# Mutating a minibinder against Sodalis HypA

The target was the hydrogenase maturation factor HypA from Sodalis.

Target sequence: MHEAALTQGLVNILLKEAARHQVRSITLVRLKVGRMKAVEPQALVFCFGAFTEGTLAEGAELIIEPVPAVATCRGCGGDFEVIKFHFQCPRCQSRDVVLIQGDELYIESFDA

Starting binder: GRIIFGESVDPITRFEPFVSEDGDTVVAVNKEKGELFVAQDDDILVVAESKERVEEFIEDNDDEAIKELVIEVYELIQ

Co-folded model of the target and the binder:
Amino acid sequence: MHEAALTQGLVNILLKEAARHQVRSITLVRLKVGRMKAVEPQALVFCFGAFTEGTLAEGAELIIEPVPAVATCRGCGGDFEVIKFHFQCPRCQSRDVVLIQGDELYIESFDA
Amino acid sequence: GRIIFGESVDPITRFEPFVSEDGDTVVAVNKEKGELFVAQDDDILVVAESKERVEEFIEDNDDEAIKELVIEVYELIQ
């Protein structure tokens, strides 16, 4: 499952950083998820709960903030937000576009 | 206390989008990982991490336009 693999990586990194800060418990994690990662937030939250059982992050809340997909149009040079995966410039209707944002996945912060 | 961190969980990759003629369906491909996903409007229809998963999606899907696009894109990454 896509979200399970991502969650395993998330938890591994989170626990490593918590240990570096000598944290004994984590109550909240803020995650930035790019639209192009094709993540179902509810599946990620479910996996997070399962993978944190018995760890110092057990019971922590996972806050998922989407990062919108942004593309540059090669037809007119403008930037636009990609809505509903529509990779078409709203200004000139060109589909010759380049993604410049939206494939991020990172932990912004956590509360301990 | 809040710990600001910024650690990437998954490397930024280059998914290449391939859009249907009507603009409603996209197949996005990560050639390095051999992965693709299919989305229609805001719905993710499949995330395929293997050839078998792609073949299952094609066999199970009744929408000919979606199947044609997925087949074309999958051929490009073989």

All structures and effects reported here come from computational prediction of the interface, not from measurement.

## 1. R2Y/E7Q/V26L/D41F

Relative to the starting design, R2Y/E7Q/V26L/D41F was predicted to be detrimental to binding. Neither sequence settled into a reliable position on the target, so no contacts could explain the difference. The starting sequence remained the working design.

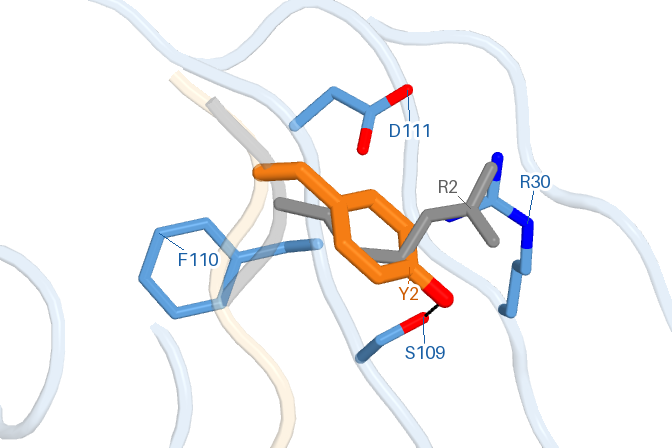
R2Y near target Arg30, Ser109, Phe110 and Asp111, with the old side chain gray, the new one orange and target residues blue. The close-ups each come from a single predicted structure, whose polar contacts are dashed; the text counts only contacts that most of the models share.

## 2. F5V/P17V/F37K/A39I

Under F5V/P17V/F37K/A39I, the modelled interaction was favoured, and this mutant became the working design. A defined complex now appeared. Binder Val5, in a loop, lay against target Glu17, Ile107 and Phe110, with a backbone hydrogen bond to Glu108.

On the binder's strands, Val17 met target Phe87 and Val97, while Ile39 met Phe85 and Phe87, both hydrophobic matches. Binder Lys37 formed a salt bridge with target Asp103 and a hydrogen bond to the Met36 backbone. Replacing proline may also have helped the second strand, but no mutation could be credited alone.

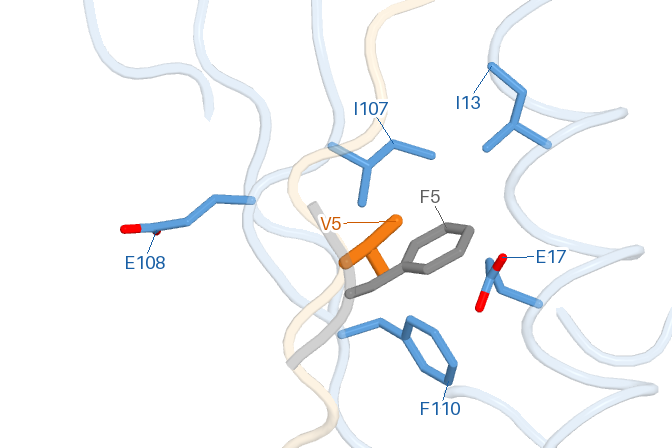
F5V beside target Ile13, Glu17, Ile107, Glu108 and Phe110.

## 3. I3V/T13D/F15P/I44V

Predicted affinity after I3V/T13D/F15P/I44V was sharply reduced, and the binder lost its defined placement. Binder Phe15 had been hydrogen-bonded to target Leu99 backbone to backbone, a pairing that proline, lacking an amide hydrogen, could disrupt. The valines also shortened side chains that had reached target His21 and Phe110 (from Ile3) and Met36, Ala38 and Phe85 (from Ile44).

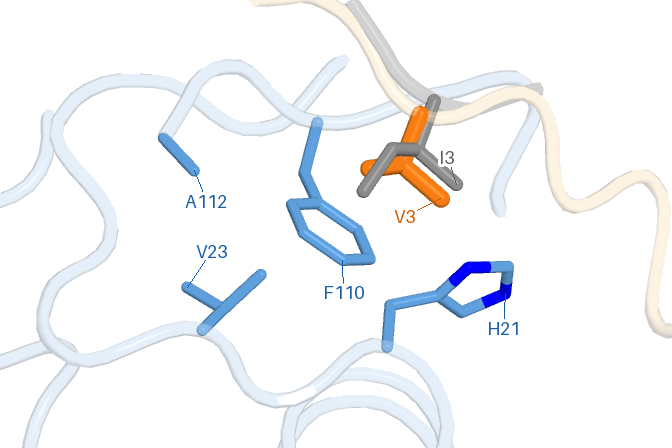
I3V beside target His21, Val23, Phe110 and Ala112.

## 4. E21L

Introduced into the binder, E21L compromised the computed affinity and left the placement uncertain. Binder Glu21 had bonded to target Arg95 through its backbone, which leucine could also do, so the contacts did not explain the loss. This loop may prefer a polar or acidic residue.

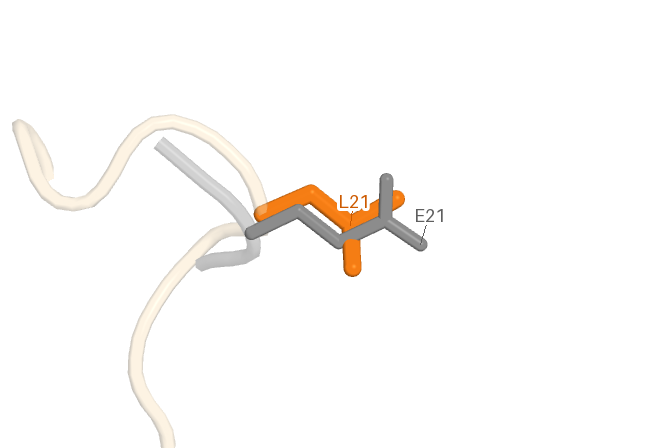
E21L, with no target residue close enough to be drawn.

## 5. I3M/D10V/E16P/E35R

Compared with the working design, the binder carrying I3M/D10V/E16P/E35R showed a large predicted loss of affinity and no dependable binding mode. The mutations removed the acidic partners in salt bridges from binder Asp10 to target Lys37 and from binder Glu16 to target Arg74, and put proline into the second strand. These costs may have outweighed any relief of the repulsion between binder Glu35 and target Asp103.

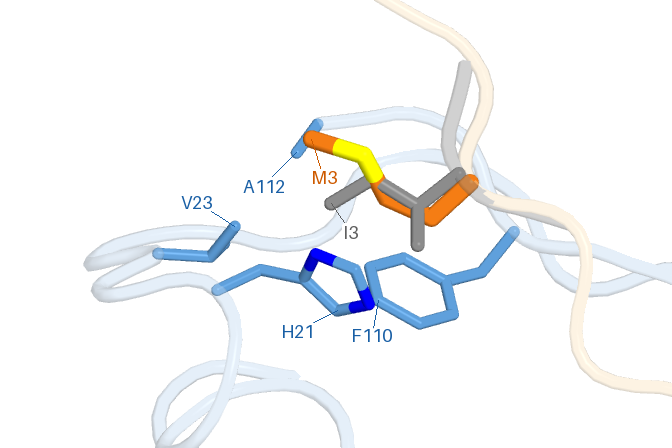
I3M beside target His21, Val23, Phe110 and Ala112.

## 6. I3Y/V26S

I3Y/V26S was expected to benefit binding and was carried forward. On the binder's first strand, Tyr3 kept isoleucine's contacts with target His21 and Phe110, including the backbone bond to Phe110, and extended to Val23 and Ala112. Binder Ser26 touched target Phe87, as valine had. Wider coverage by the aromatic ring was a plausible source of the gain, although it was not tested alone.

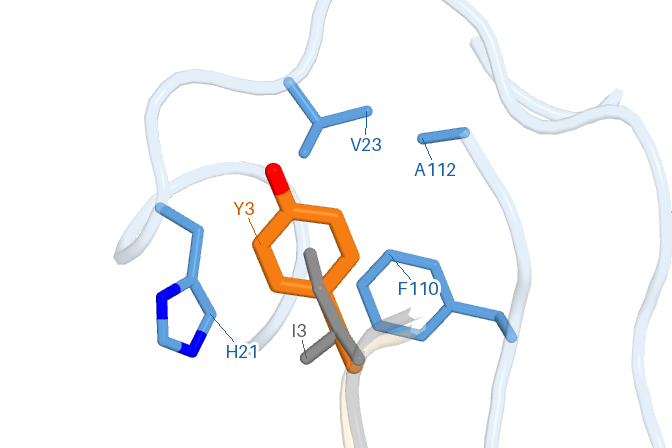
I3Y beside target His21, Val23, Phe110 and Ala112.

## 7. E7Y/V9A/E21R/V47Q

With E7Y/V9A/E21R/V47Q, the predicted interaction was disfavoured, and the mutant was dropped. Binder Val9 had rested on target Leu10 and paired with the Leu105 backbone, whereas alanine made no stable contact. Binder Arg21 only grazed target Arg95, losing the earlier backbone bond. Binder Tyr7 shifted from target Ile13 to Tyr106, and binder Gln47 made only marginal contacts. A loosened hold around position 9 may have contributed.

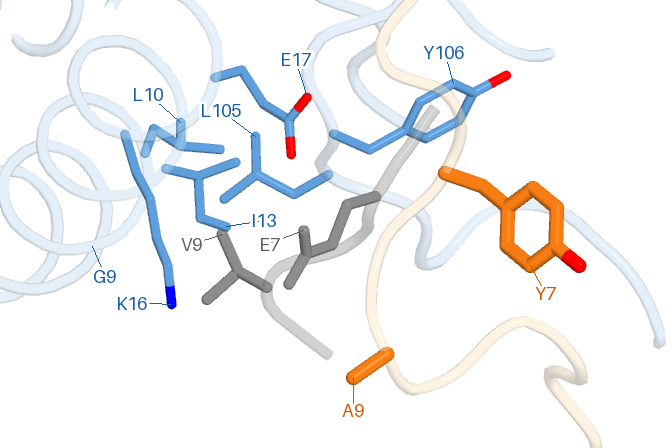
E7Y and V9A among target Gly9, Leu10, Ile13, Lys16, Glu17, Leu105 and Tyr106.

## 8. E7W/V19Y

Modelled affinity after E7W/V19Y was reduced. Binder Trp7 gave up glutamate's contact with target Ile13 and merely brushed Tyr106 and Ile107. Binder Tyr19 stayed against target Arg95 and added a hydrogen bond to the Phe87 backbone, but nearby binder Val17 lost target Val97 and binder Ser20 lost its bond to Arg95. The bulkier ring may have displaced its neighbours.

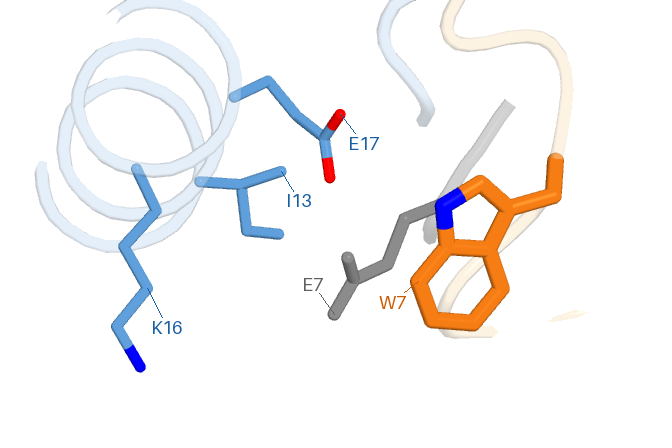
E7W near target Ile13, Lys16 and Glu17.

## 9. E7M/E16D/S26M/D41Y

E7M/E16D/S26M/D41Y severely compromised the predicted affinity, and no reliable complex formed. Aspartate kept the charge of binder Glu16 but may have been too short to bridge to target Arg74. Methionine might also have crowded target Phe87, which binder Ser26 already touched. The cause could not be isolated.

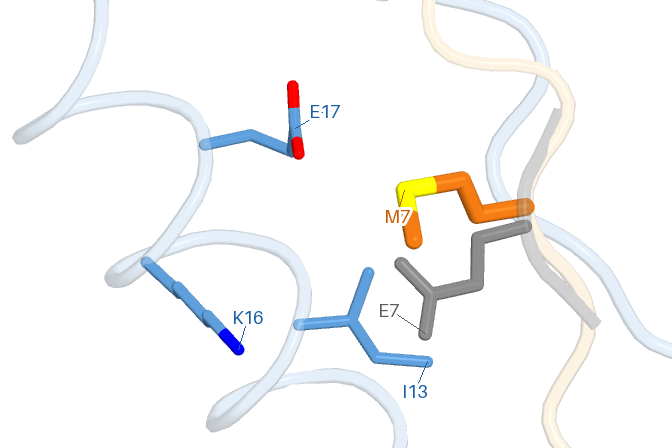
E7M near target Ile13, Lys16 and Glu17.

## 10. R2W/K33L/I39P/D42K

Against the working design, R2W/K33L/I39P/D42K showed a steep loss of computed affinity, with no settled placement. The charges behind the salt bridges from binder Arg2 to target Asp111 and from binder Lys33 to target Asp103 were removed. Proline entered the binder strand facing target Phe85 and Phe87, probably distorting it, and binder position 42 turned positive beside target Lys84.

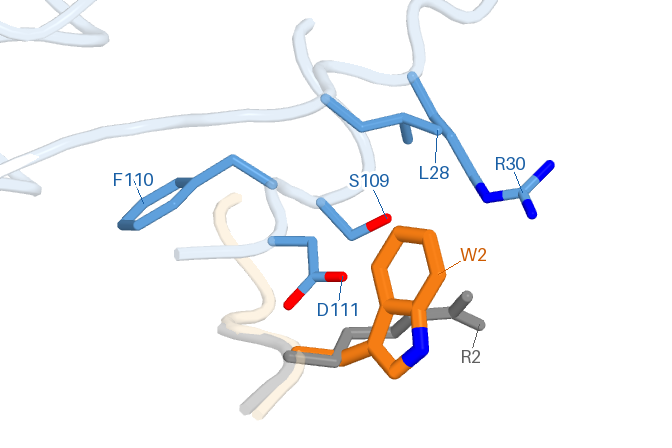
R2W near target Leu28, Arg30, Ser109, Phe110 and Asp111.

## 11. V5I/F15W

V5I/F15W was predicted to be detrimental to binding. Binder Ile5 reproduced valine's contacts with target Glu17, Ile107, Glu108 and Phe110. Binder Trp15 kept phenylalanine's contacts with target Leu99 and Asp103 and added a hydrogen bond to the latter. The contacts thus offered no explanation, though both side chains had grown and might have fitted less comfortably.

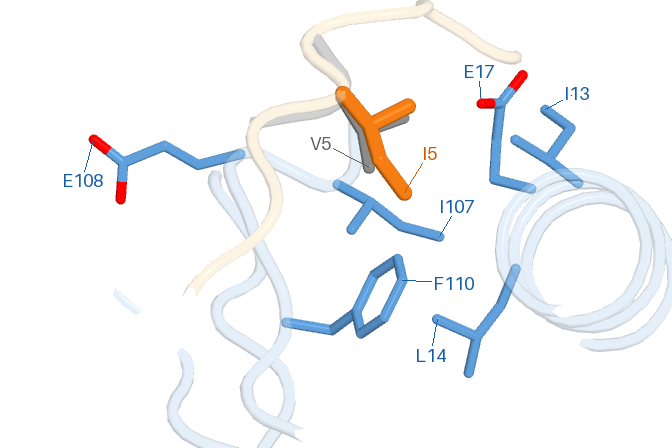
V5I among target Ile13, Leu14, Glu17, Ile107, Glu108 and Phe110.

## 12. E7D/V19T/T25I/I39A

Under E7D/V19T/T25I/I39A, the computed interaction was favoured, giving a new working design. Binder Asp7 moved from target Ile13 to Tyr106, away from the like-charged Glu17. Binder Thr19 stayed on target Arg95, Ala39 kept target Phe85 while releasing Phe87, and Ile25 made no lasting contact.

Binder Val17 gained backbone pairing with target Val97, and binder Asp42 a hydrogen bond to target His86, although the salt bridge from binder Asp10 to target Lys37 lapsed. Smaller side chains may have let the strands seat more closely.

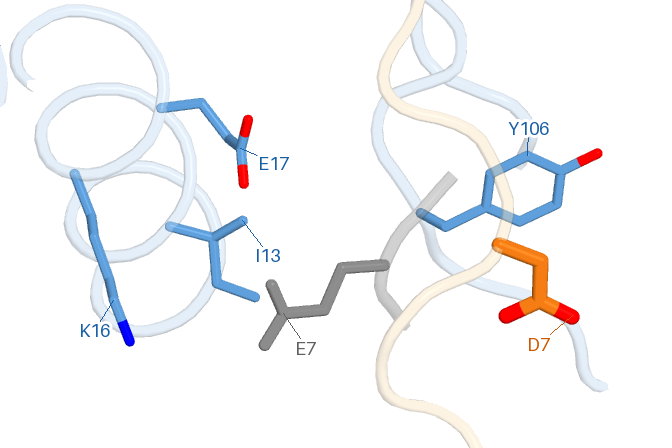
E7D near target Ile13, Lys16, Glu17 and Tyr106.

## 13. I12K

Predicted affinity after I12K was improved, and the mutation was kept. Neither residue at this binder loop position touched the target consistently, so contacts did not account for the gain. Lysine may suit an exposed loop better, or complement nearby acidic target residues such as Glu104.

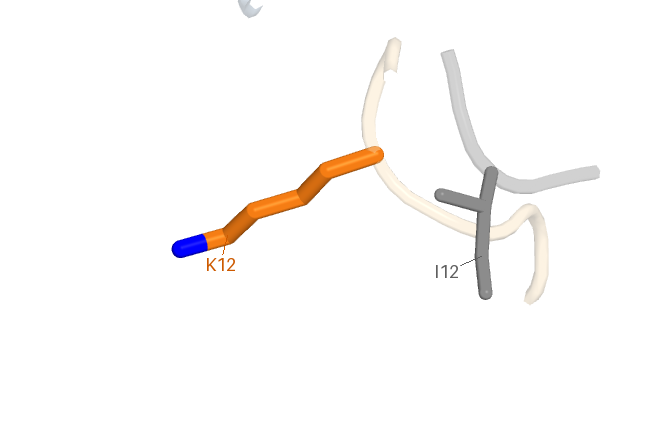
I12K, with no target residue close enough to be drawn.

## 14. G1E/Y3F/F15L/E16R

Introduced together, G1E/Y3F/F15L/E16R compromised the modelled affinity. Binder positions 1, 3 and 15 kept their target partners. The clearest change was at binder position 16, where glutamate's salt bridge with target Arg74 gave way to a close approach of positive charges. A new bridge from Arg16 to target Asp96 apparently did not compensate.

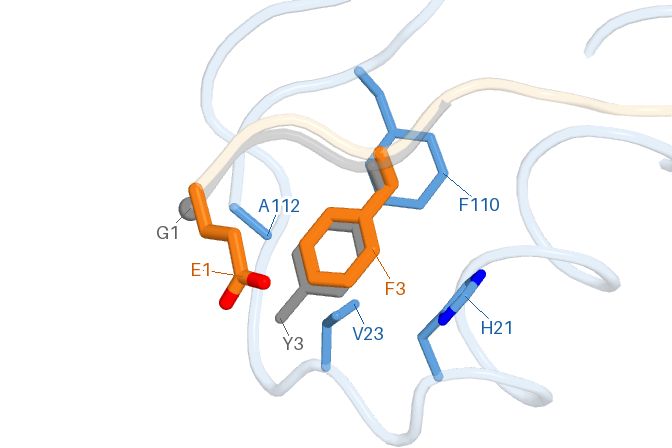
Y3F and G1E beside target His21, Val23, Phe110 and Ala112.

## 15. T19V/S50N

Compared with the working design, the binder carrying T19V/S50N showed a large predicted loss of affinity. Binder Val19 lay against target Arg95, as threonine had, and binder position 50 remained without a stable contact. The backbone bond to Arg95 passed from binder Gly23 to Glu21, and binder Asp7 and Asp42 lost packing against target Tyr106 and His86, respectively. Threonine's hydroxyl may suit the arginine's surroundings, but these modest shifts did not explain so large a drop.

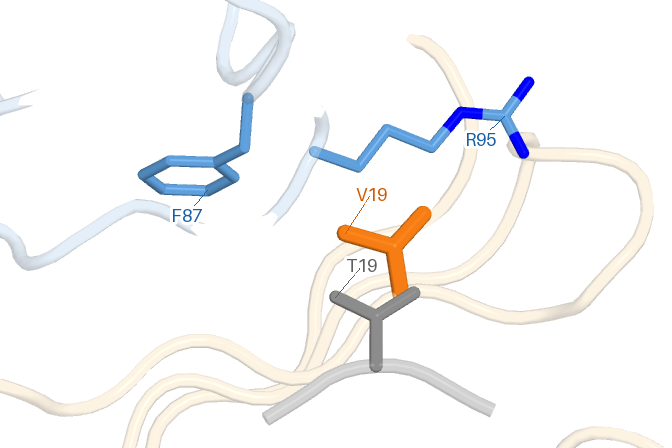
T19V beside target Phe87 and Arg95.

## 16. R2Y/V5A

R2Y/V5A was expected to benefit binding and became the working design. Binder Tyr2 kept contact with target Ser109, shedding both arginine's salt bridge to Asp111 and its repulsion with Arg30. Binder Ala5 touched only target Ile107, and binder positions 5 and 6 lost their backbone bonds to the target.

Further along the loop, binder Asp7 reached target Ile13, and binder Val9 settled against target Gly9 and Leu10. The smaller residue may have freed the loop to approach this helix. R2Y had also been in the first mutant, where other mutations and the lack of a defined complex obscured its effect.

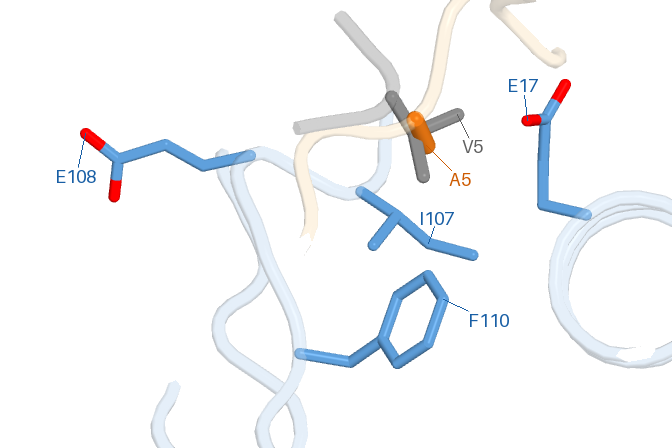
V5A beside target Glu17, Ile107, Glu108 and Phe110.

## 17. T13V

With T13V, the predicted interaction was strongly disfavoured. Binder Thr13 had only skimmed the target, whereas valine pressed against target Ile100, Gln101, Asp103 and Glu104. Meanwhile, binder Val9 lost its packing with target Gly9 and Leu10 and its backbone bond to Leu105. Exchanging a hydroxyl for a methyl group seemed to draw the loop toward a largely polar patch at the expense of a more useful anchor.

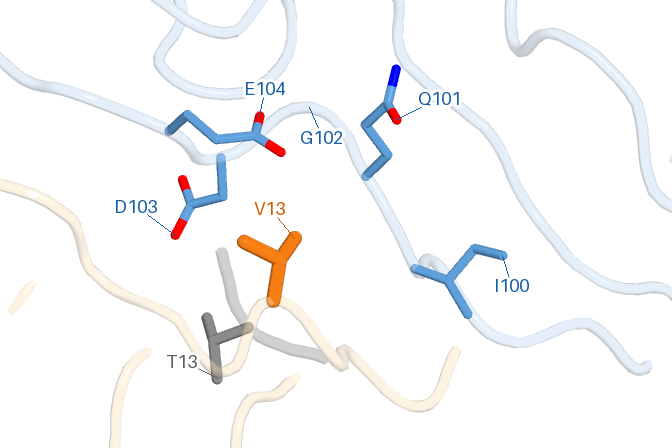
T13V beside target Ile100, Gln101, Gly102, Asp103 and Glu104.

## 18. V9I/E16R/D42L/I44V

Computed affinity after V9I/E16R/D42L/I44V was greatly reduced, and the placement became uncertain. Binder position 16 again lost the charge that paired with target Arg74, and leucine could not reproduce a side-chain hydrogen bond from binder Asp42 to target His86. Binder Ile9 may have crowded target Gly9, Leu10 and Leu105, while Val44 offered less surface to target Ala38 and Phe85.

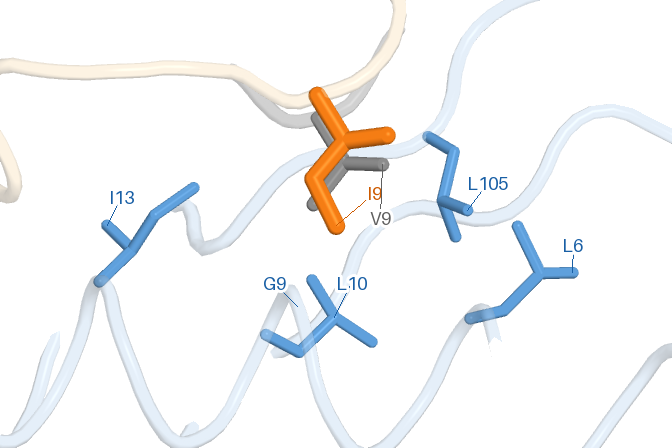
V9I among target Leu6, Gly9, Leu10, Ile13 and Leu105.

## The resulting design and the target's preferences

The best design was mutant 16, which accumulated the changes from mutants 2, 6, 12, 13 and 16. It was predicted to bind far better than the starting design, with a well-defined interface.

Final binder: GYYIAGDSVDPKTRFEVFTSEDGDISVAVNKEKGELKVAQDDDILVVAESKERVEEFIEDNDDEAIKELVIEVYELIQ

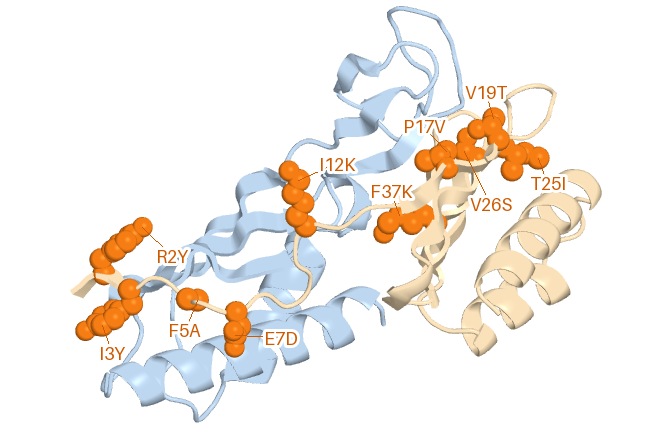
The final complex, with the target pale blue, the binder pale orange and side chains differing from the start as orange spheres.

The predictions favoured a binder that paired its backbone with the target's strands: binder Gly1 and Tyr3 with target Ala112 and Phe110, Val9 and Asp10 with Leu105, and Phe15 and Val17 with Leu99 and Val97. Around these, they favoured tyrosine at binder position 3, covering target His21, Val23 and Phe110, and a small residue at 5. Valine suited 9, against target Leu10, and 17, against target Phe87. Binder Ala39 and Ile44 covered target Phe85.

Among charged binder residues, the models favoured Glu16 opposite target Arg74, Lys33 and Lys37 opposite target Asp103, Asp7 by target Lys16 and Asp42 by target His86. They also preferred lysine at binder position 12, which ended up against target Gln101 and Glu104, and threonine at 13 and 19.

The predictions argued against proline in the contacting strands, bulky residues at binder positions 5 and 7, replacing Glu16, and hydrophobic swaps at 13 and 21. Only the preferences at 12, 13 and 21 rested on single mutations; the rest were inferred from combinations and contacts.